The target, a type II toxin-antitoxin system death-on-curing family toxin from Methanothrix sp., presents a surface on which nonpolar helical side chains lie among arginines, lysines and a few acids. A binder must cover the nonpolar area while leaving the neighbouring charges either paired or in water.

Target sequence: MDKVHAMAFDLKKGIIIIIHEDLIRRGGEVSGIRDEGTIDYILDKINGADDVFEKAAWALYMSRLHPFYDGNKRTAFVLAAMILRIYRYWIGKQDEEEIHQLLHKISNSDHECDVEDIKRWLKKKSRRWWATVQRTLYDYS

Starting 84-residue minibinder: MSVVDLAVRAFNELSPYLTAEELEEIEDGAEDIVDIAASIDDDDDDVDDDDREAVKSVIRLIFLAFYLYRRLRRGRGGRRRRRR

All structures and all effects of sequence changes are inferred by computation, not measured. Each step modifies the template, meaning the best design up to that point.

In the starting model, binder helices 2 and 3 place I33, I36, I59, I62, F63 and F66 against the target, mainly around its F77, V78, M82 and I86. The acidic loop between these helices runs past target K73 and R74.

## Step 1

Adding E to M at position 25, D to E at 45 and Y to I at 67 should make binding tighter. In helix 2, M25 keeps the contact with target W129 and also lies against target R85, while binder E21 gains a salt bridge to target R88 as the binder repositions. Loop residue 45 gives up a backbone hydrogen bond to target R74 and approaches the acidic target D70. Position 67 has no consistent contact either way. Methionine may suit the tryptophan ring and the arginine's aliphatic stem, but its share cannot be isolated. All three substitutions enter the template.

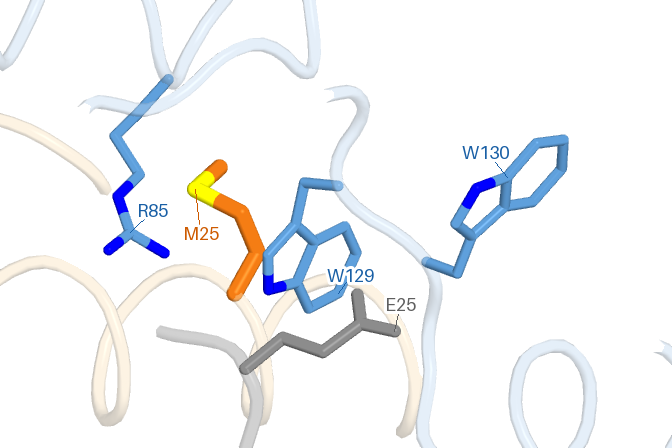
E to M at position 25 near target R85, W129 and W130, with the old side chain gray, the new one orange and target residues blue. Dashes in these pictures mark polar contacts in a single prediction; the discussion ignores those that don't recur across predictions.

## Step 2

Owing to S to K at position 39, V to H at 58 and I to E at 62, the complex is predicted to weaken greatly. No reliable placement is found, so only the old contacts can be read. Binder S39 hydrogen-bonds to target E96 and H100, V58 rests against target D22, and I62 lies among target I15, I18 and M82. Burying a carboxylate in that last, nonpolar setting is a plausible cost. The template is unchanged.

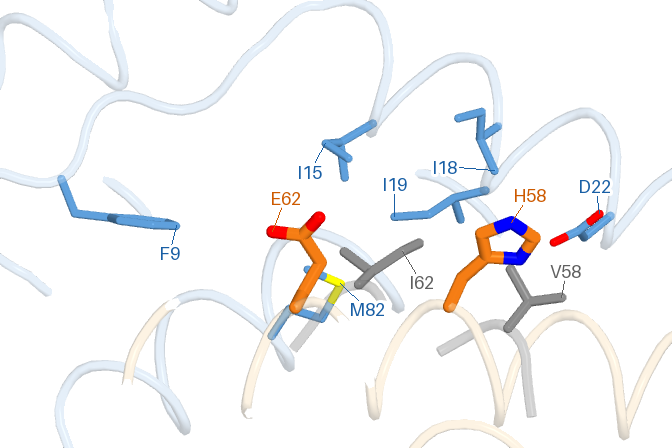
I to E at position 62 and V to H at 58, with target I15, I18, D22 and M82.

## Step 3

With E to K at position 21, D to E at 41 and R to E at 73, the binder is expected to bind much less readily. K21 loses the salt bridge to target R88 and the contacts with W129 and A131. Binder E41 only grazes target K73, and binder E73 loses a hydrogen bond to the target M7 backbone. The binder shifts, and its E24 also leaves target W129. Lysine may be repelled where glutamate was paired. The set is dropped.

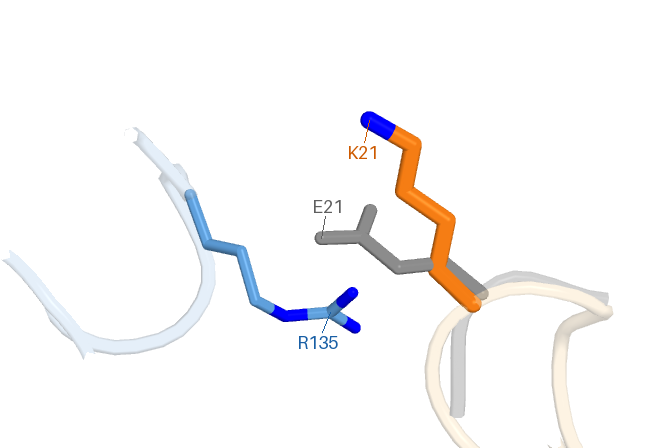
E to K at position 21 near target R135, with the old binder laid onto the new pose.

## Step 4

Introducing M to E at position 25, D to R at 32 and D to N at 41 should make binding far weaker. Binder R32 reaches target W90 but puts a positive charge beside target R85, formerly the salt-bridge partner of D32. Binder E25 pairs with target R88 while E21 loses that pairing, and N41 retains the backbone hydrogen bond to target K73. Repulsion at 32 and the loss of methionine could both contribute. None is kept.

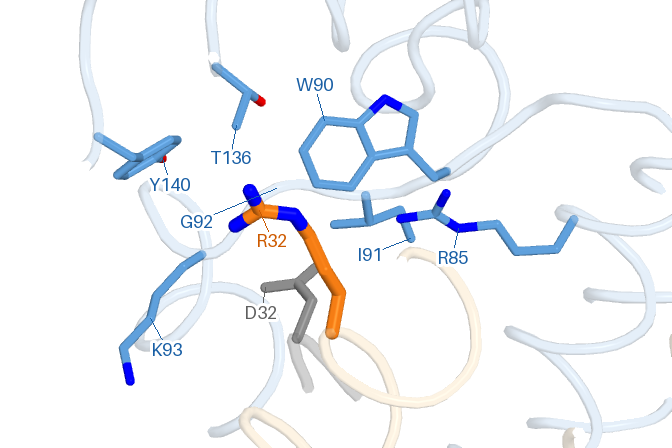
D to R at position 32, with target R85, W90 and K93.

## Step 5

Owing to D to P at position 46 alone, the modelled complex strengthens. The aspartate has no persistent target contact and the proline only brushes target R74, but binder A37 gains a backbone hydrogen bond to that arginine. Proline restricts the backbone and removes a charge from a very acidic loop, so the benefit may come through loop conformation. P46 joins the template.

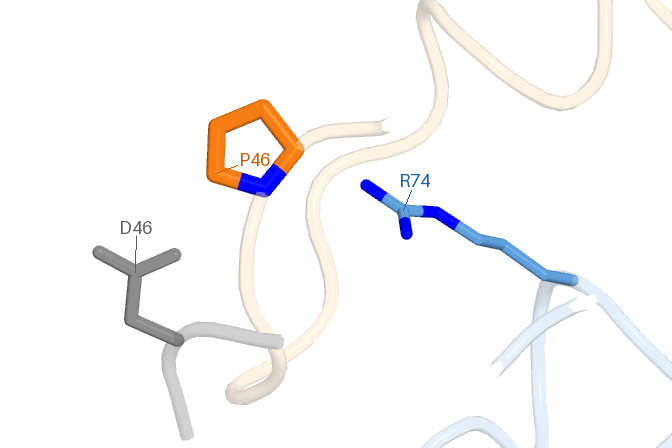
D to P at position 46 near target R74, with the old binder laid onto the new pose.

## Step 6

Carrying D to E at position 41, P to L at 46 and F to A at 63, the binder is predicted to bind far less readily. It cannot be placed with confidence. In the template, F63 of helix 3 covers target M82, R85 and I86, an area that alanine is too small to span. The loop also loses its proline, so the causes cannot be separated. The template stands.

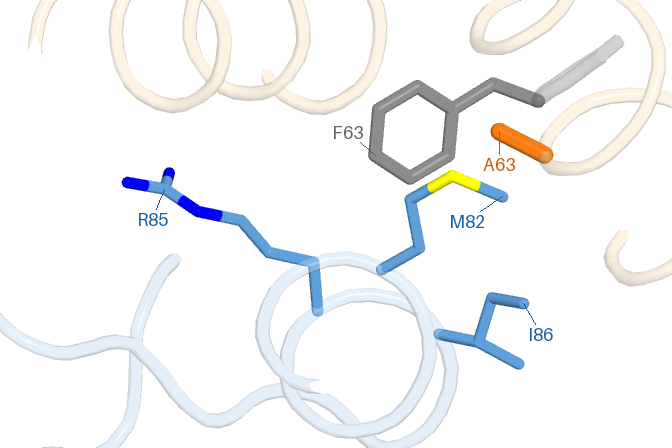
F to A at position 63, with target M82, R85 and I86.

## Step 7

Adding A to Y at position 54 should make binding weaker. This helix 3 alanine scarcely reaches target D22 and R25, whereas tyrosine lies against both and hydrogen-bonds to R25. Binder D42 now sits near the like-charged target D70, but the contacts do not clearly explain the loss. Alanine is retained.

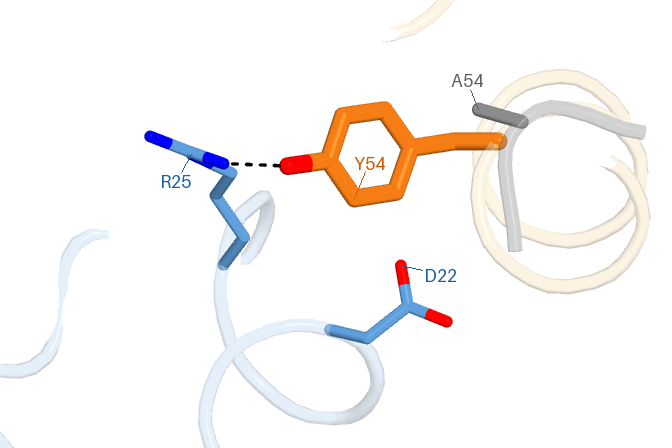
A to Y at position 54, with target D22 and R25.

## Step 8

After D to S at position 44, V to F at 55 and F to Y at 66, predicted binding stays about as before. Binder S44 adds a hydrogen bond to target R74, and F55 extends beyond target D22 and L23 to V78. Y66 meets target F9 and I86 just as phenylalanine does. These positions appear tolerant, although opposing effects could cancel. The set is not adopted.

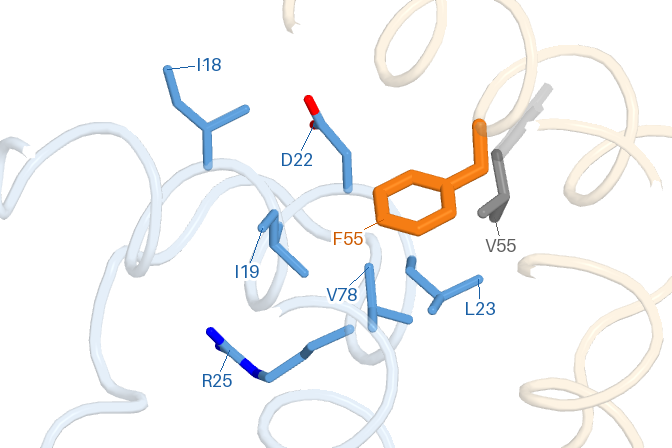
V to F at position 55, with target D22, L23 and V78.

## Step 9

With G to E at position 29, I to F at 33 and I to M at 62, the binder is expected to bind much less readily. No dependable complex is obtained. In the template, G29 lies just within reach of target R85, I33 fits against target V78, A81 and M82, and I62 meets target I15 and M82. Larger side chains at 29 and 33 may crowd helix 2 away from the surface. All three are discarded.

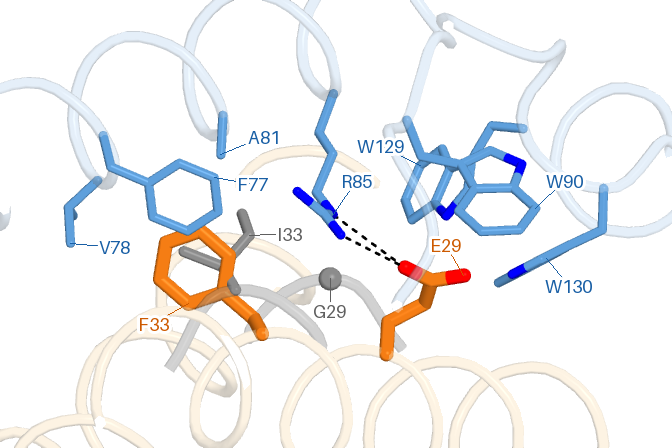
I to F at position 33 and G to E at 29, with target V78, A81 and R85.

## Step 10

Introducing D to Y at position 41, D to H at 42 and D to E at 44 should leave binding essentially no different. Binder residues 41 and 42 lose their hydrogen bonds involving target K73 and R74, and E44 approaches target D70. Meanwhile, binder D51 gains a salt bridge to target R25. These loop contacts therefore seem dispensable or replaceable. The template is kept.

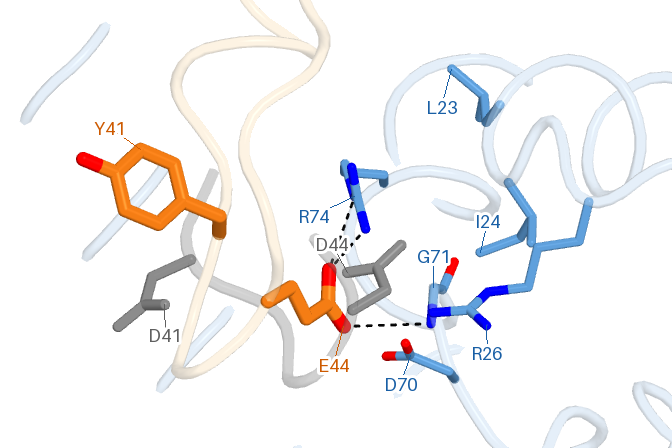
D to E at position 44 and D to Y at 41, with target I24, D70 and R74.

## Step 11

Owing to E to D at position 21, D to I at 41 and F to L at 63, the complex is predicted to weaken. Binder D21 still touches target A131, while I41 loses the backbone hydrogen bond to target K73. L63 keeps target M82 and I86 but no longer reaches R85. Since step 10 tolerates losing the bond at 41, the smaller side chains at 63 and 21 are likelier causes. The set is not carried forward.

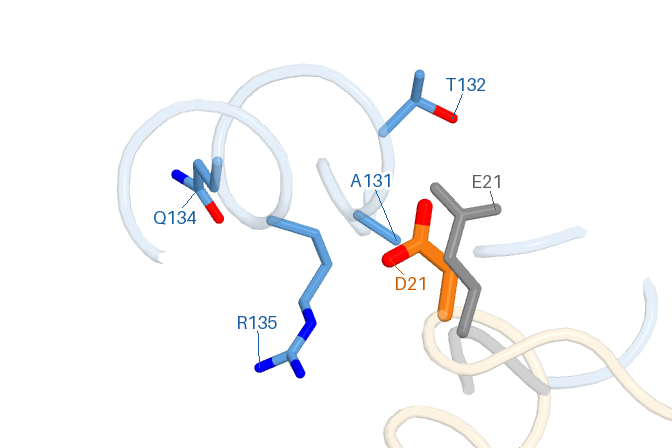
E to D at position 21, with target A131, T132 and R135.

## Step 12

With I to Q at position 36 alone, the binder is expected to bind less readily. Isoleucine in helix 2 contacts target F77, G92 and K93. Glutamine keeps only F77 of these and hydrogen-bonds to the target I91 backbone. Further along the helix, binder D28 loses its links to target R85 and W129. The new hydrogen bond apparently does not repay the lost nonpolar fit, and I36 stays.

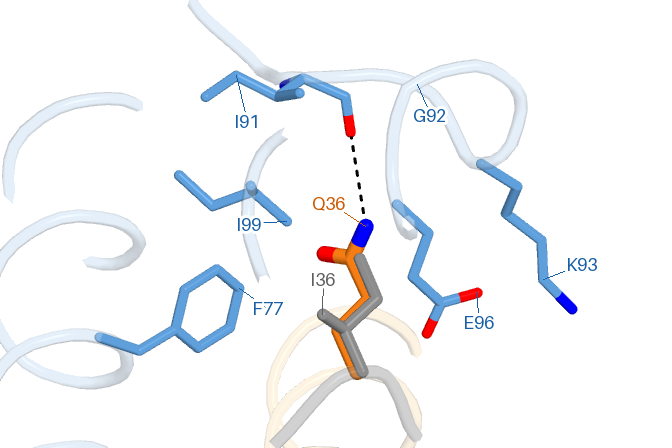
I to Q at position 36, with target F77, I91, G92 and K93.

## Step 13

Adding D to N at position 32 and V to W at 47 should make binding tighter. Binder N32 replaces the salt bridge to target R85 with a neutral hydrogen bond. In the loop, valine only skims target L23 and R74, whereas tryptophan lies against both and against R25. Binder D51 also gains a salt bridge to target R26. A broad indole suits leucine and arginine side chains, though neither substitution is tested alone. Both enter the template.

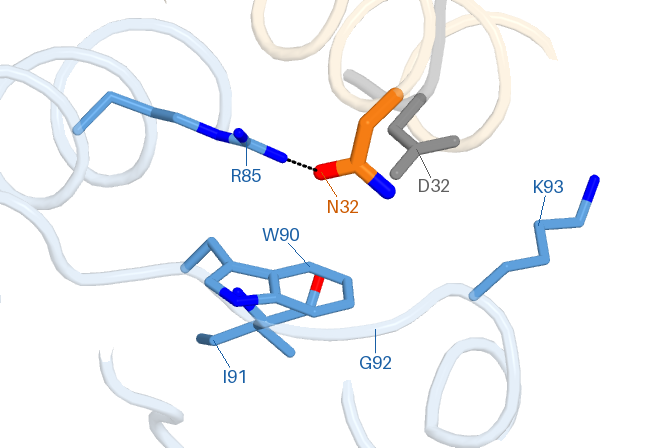
D to N at position 32, with target R85, W90 and K93.

## Step 14

Owing to M to E at position 25, N to D at 32 and V to F at 55, the modelled complex weakens sharply. Binder D32 restores the salt bridge to target R85, and F55 trades target R25 for V78. As in step 4, binder E25 pairs with target R88 while E21 loses both R88 and A131. The recurrence suggests that an acid at 25 disturbs this end of the interface, without proving it responsible. The template is unchanged.

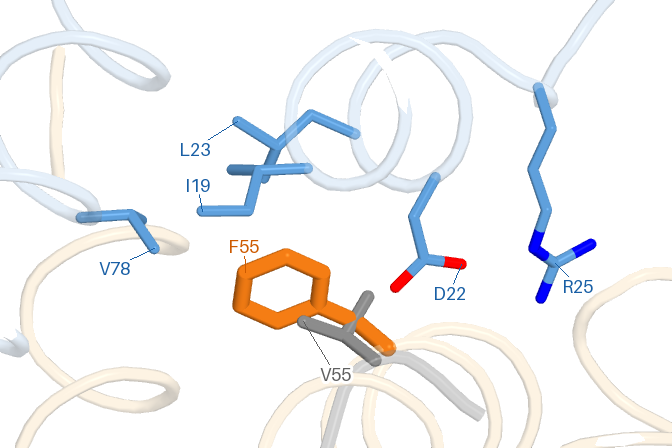
V to F at position 55, with target L23, R25 and V78.

## Step 15

Carrying I to W at position 40, P to W at 46 and R to F at 73, the binder is predicted to bind less readily. Binder W40 keeps target R74, F77 and L103 but exchanges K73 for H100, and binder S39 loses its hydrogen bond to that histidine. W46 loses a backbone hydrogen bond to target R26, and F73 leaves target M7. Crowding at 40 or a looser loop could be responsible. None is retained.

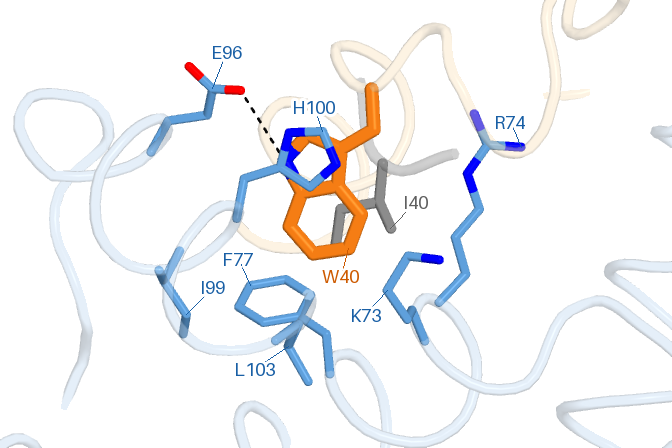
I to W at position 40, with target K73, F77, H100 and L103.

## Step 16

Introducing I to F at position 33, I to M at 36 and F to M at 66 should make binding far weaker. Binder F33 meets the same target V78, A81 and M82, but M36 exchanges target I99 for I91, and M66 exchanges target F9 for R85. The binder moves, and its E21 loses target R88. All three side chains remain nonpolar, so shape is the probable difficulty, consistent with F33 in step 9. The set is dropped.

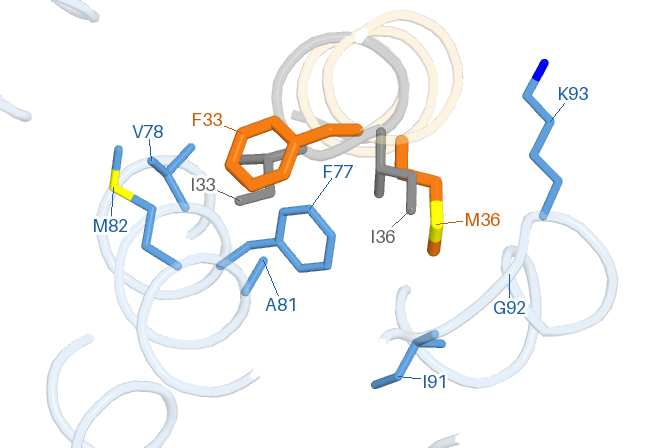
I to M at position 36 and I to F at 33, with target F77, V78, M82 and I91.

## Step 17

Owing to V to N at position 58, the complex is predicted to weaken. Asparagine keeps the contact with target D22 and adds a hydrogen bond to it, while binder I62 loses target I19. The cost of desolvating an amide, or its poorer fit in helix 3, may outweigh the new bond. Valine stays.

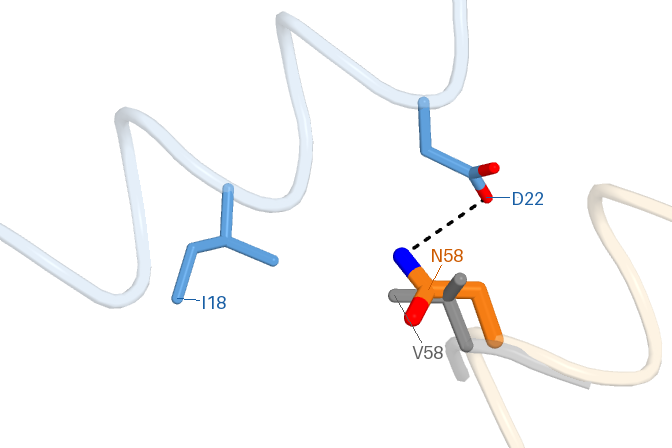
V to N at position 58, with target I18 and D22.

## The resulting design

The best design is the template from step 13, with M25, N32, E45, P46, W47 and I67. It is predicted to bind far better than the start, with a confidently modelled interface.

Its sequence: MSVVDLAVRAFNELSPYLTAEELEMIEDGAENIVDIAASIDDDDEPWDDDDREAVKSVIRLIFLAFILYRRLRRGRGGRRRRRR

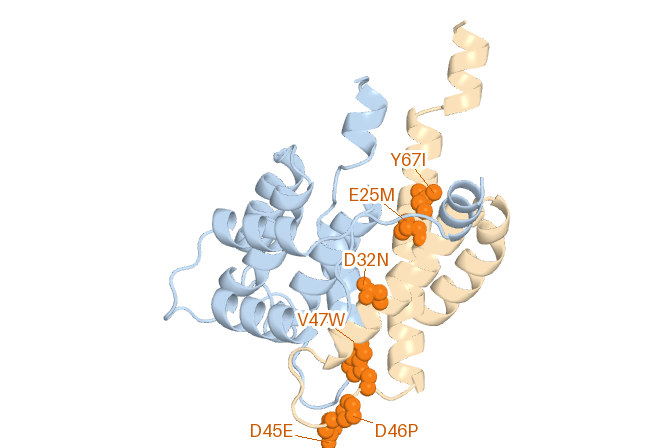
The final complex, with the target pale blue, the binder pale orange and side chains that differ from the start as orange spheres.

The predictions favor a closely fitted nonpolar core. Binder I33, I36 and I40 cover target F77, V78, A81, M82 and L103, while I59, I62, F63 and F66 span target V78, M82, I19, I86 and F9. Single substitutions support isoleucine at 36, valine at 58 and alanine at 54. The case for isoleucine at 33 and 62 and phenylalanine at 63 rests on combined changes.

Around the core, the favored design has methionine at 25 against target W129 and R85, glutamate at 21 paired with target R88, asparagine at 32 bonded to target R85, and serine at 39 bonded to target E96 and H100. In the loop, proline at 46 helps on its own, and tryptophan at 47 covers target L23, R25 and R74. Positions 41, 42 and 44 appear more permissive.

The predictions argue against charge or extra bulk in the core, basic residues at 21 or 32, and an acid at 25. They also discourage changing a residue merely to gain a hydrogen bond, since at 36, 54 and 58 the new bond comes with weaker predicted binding.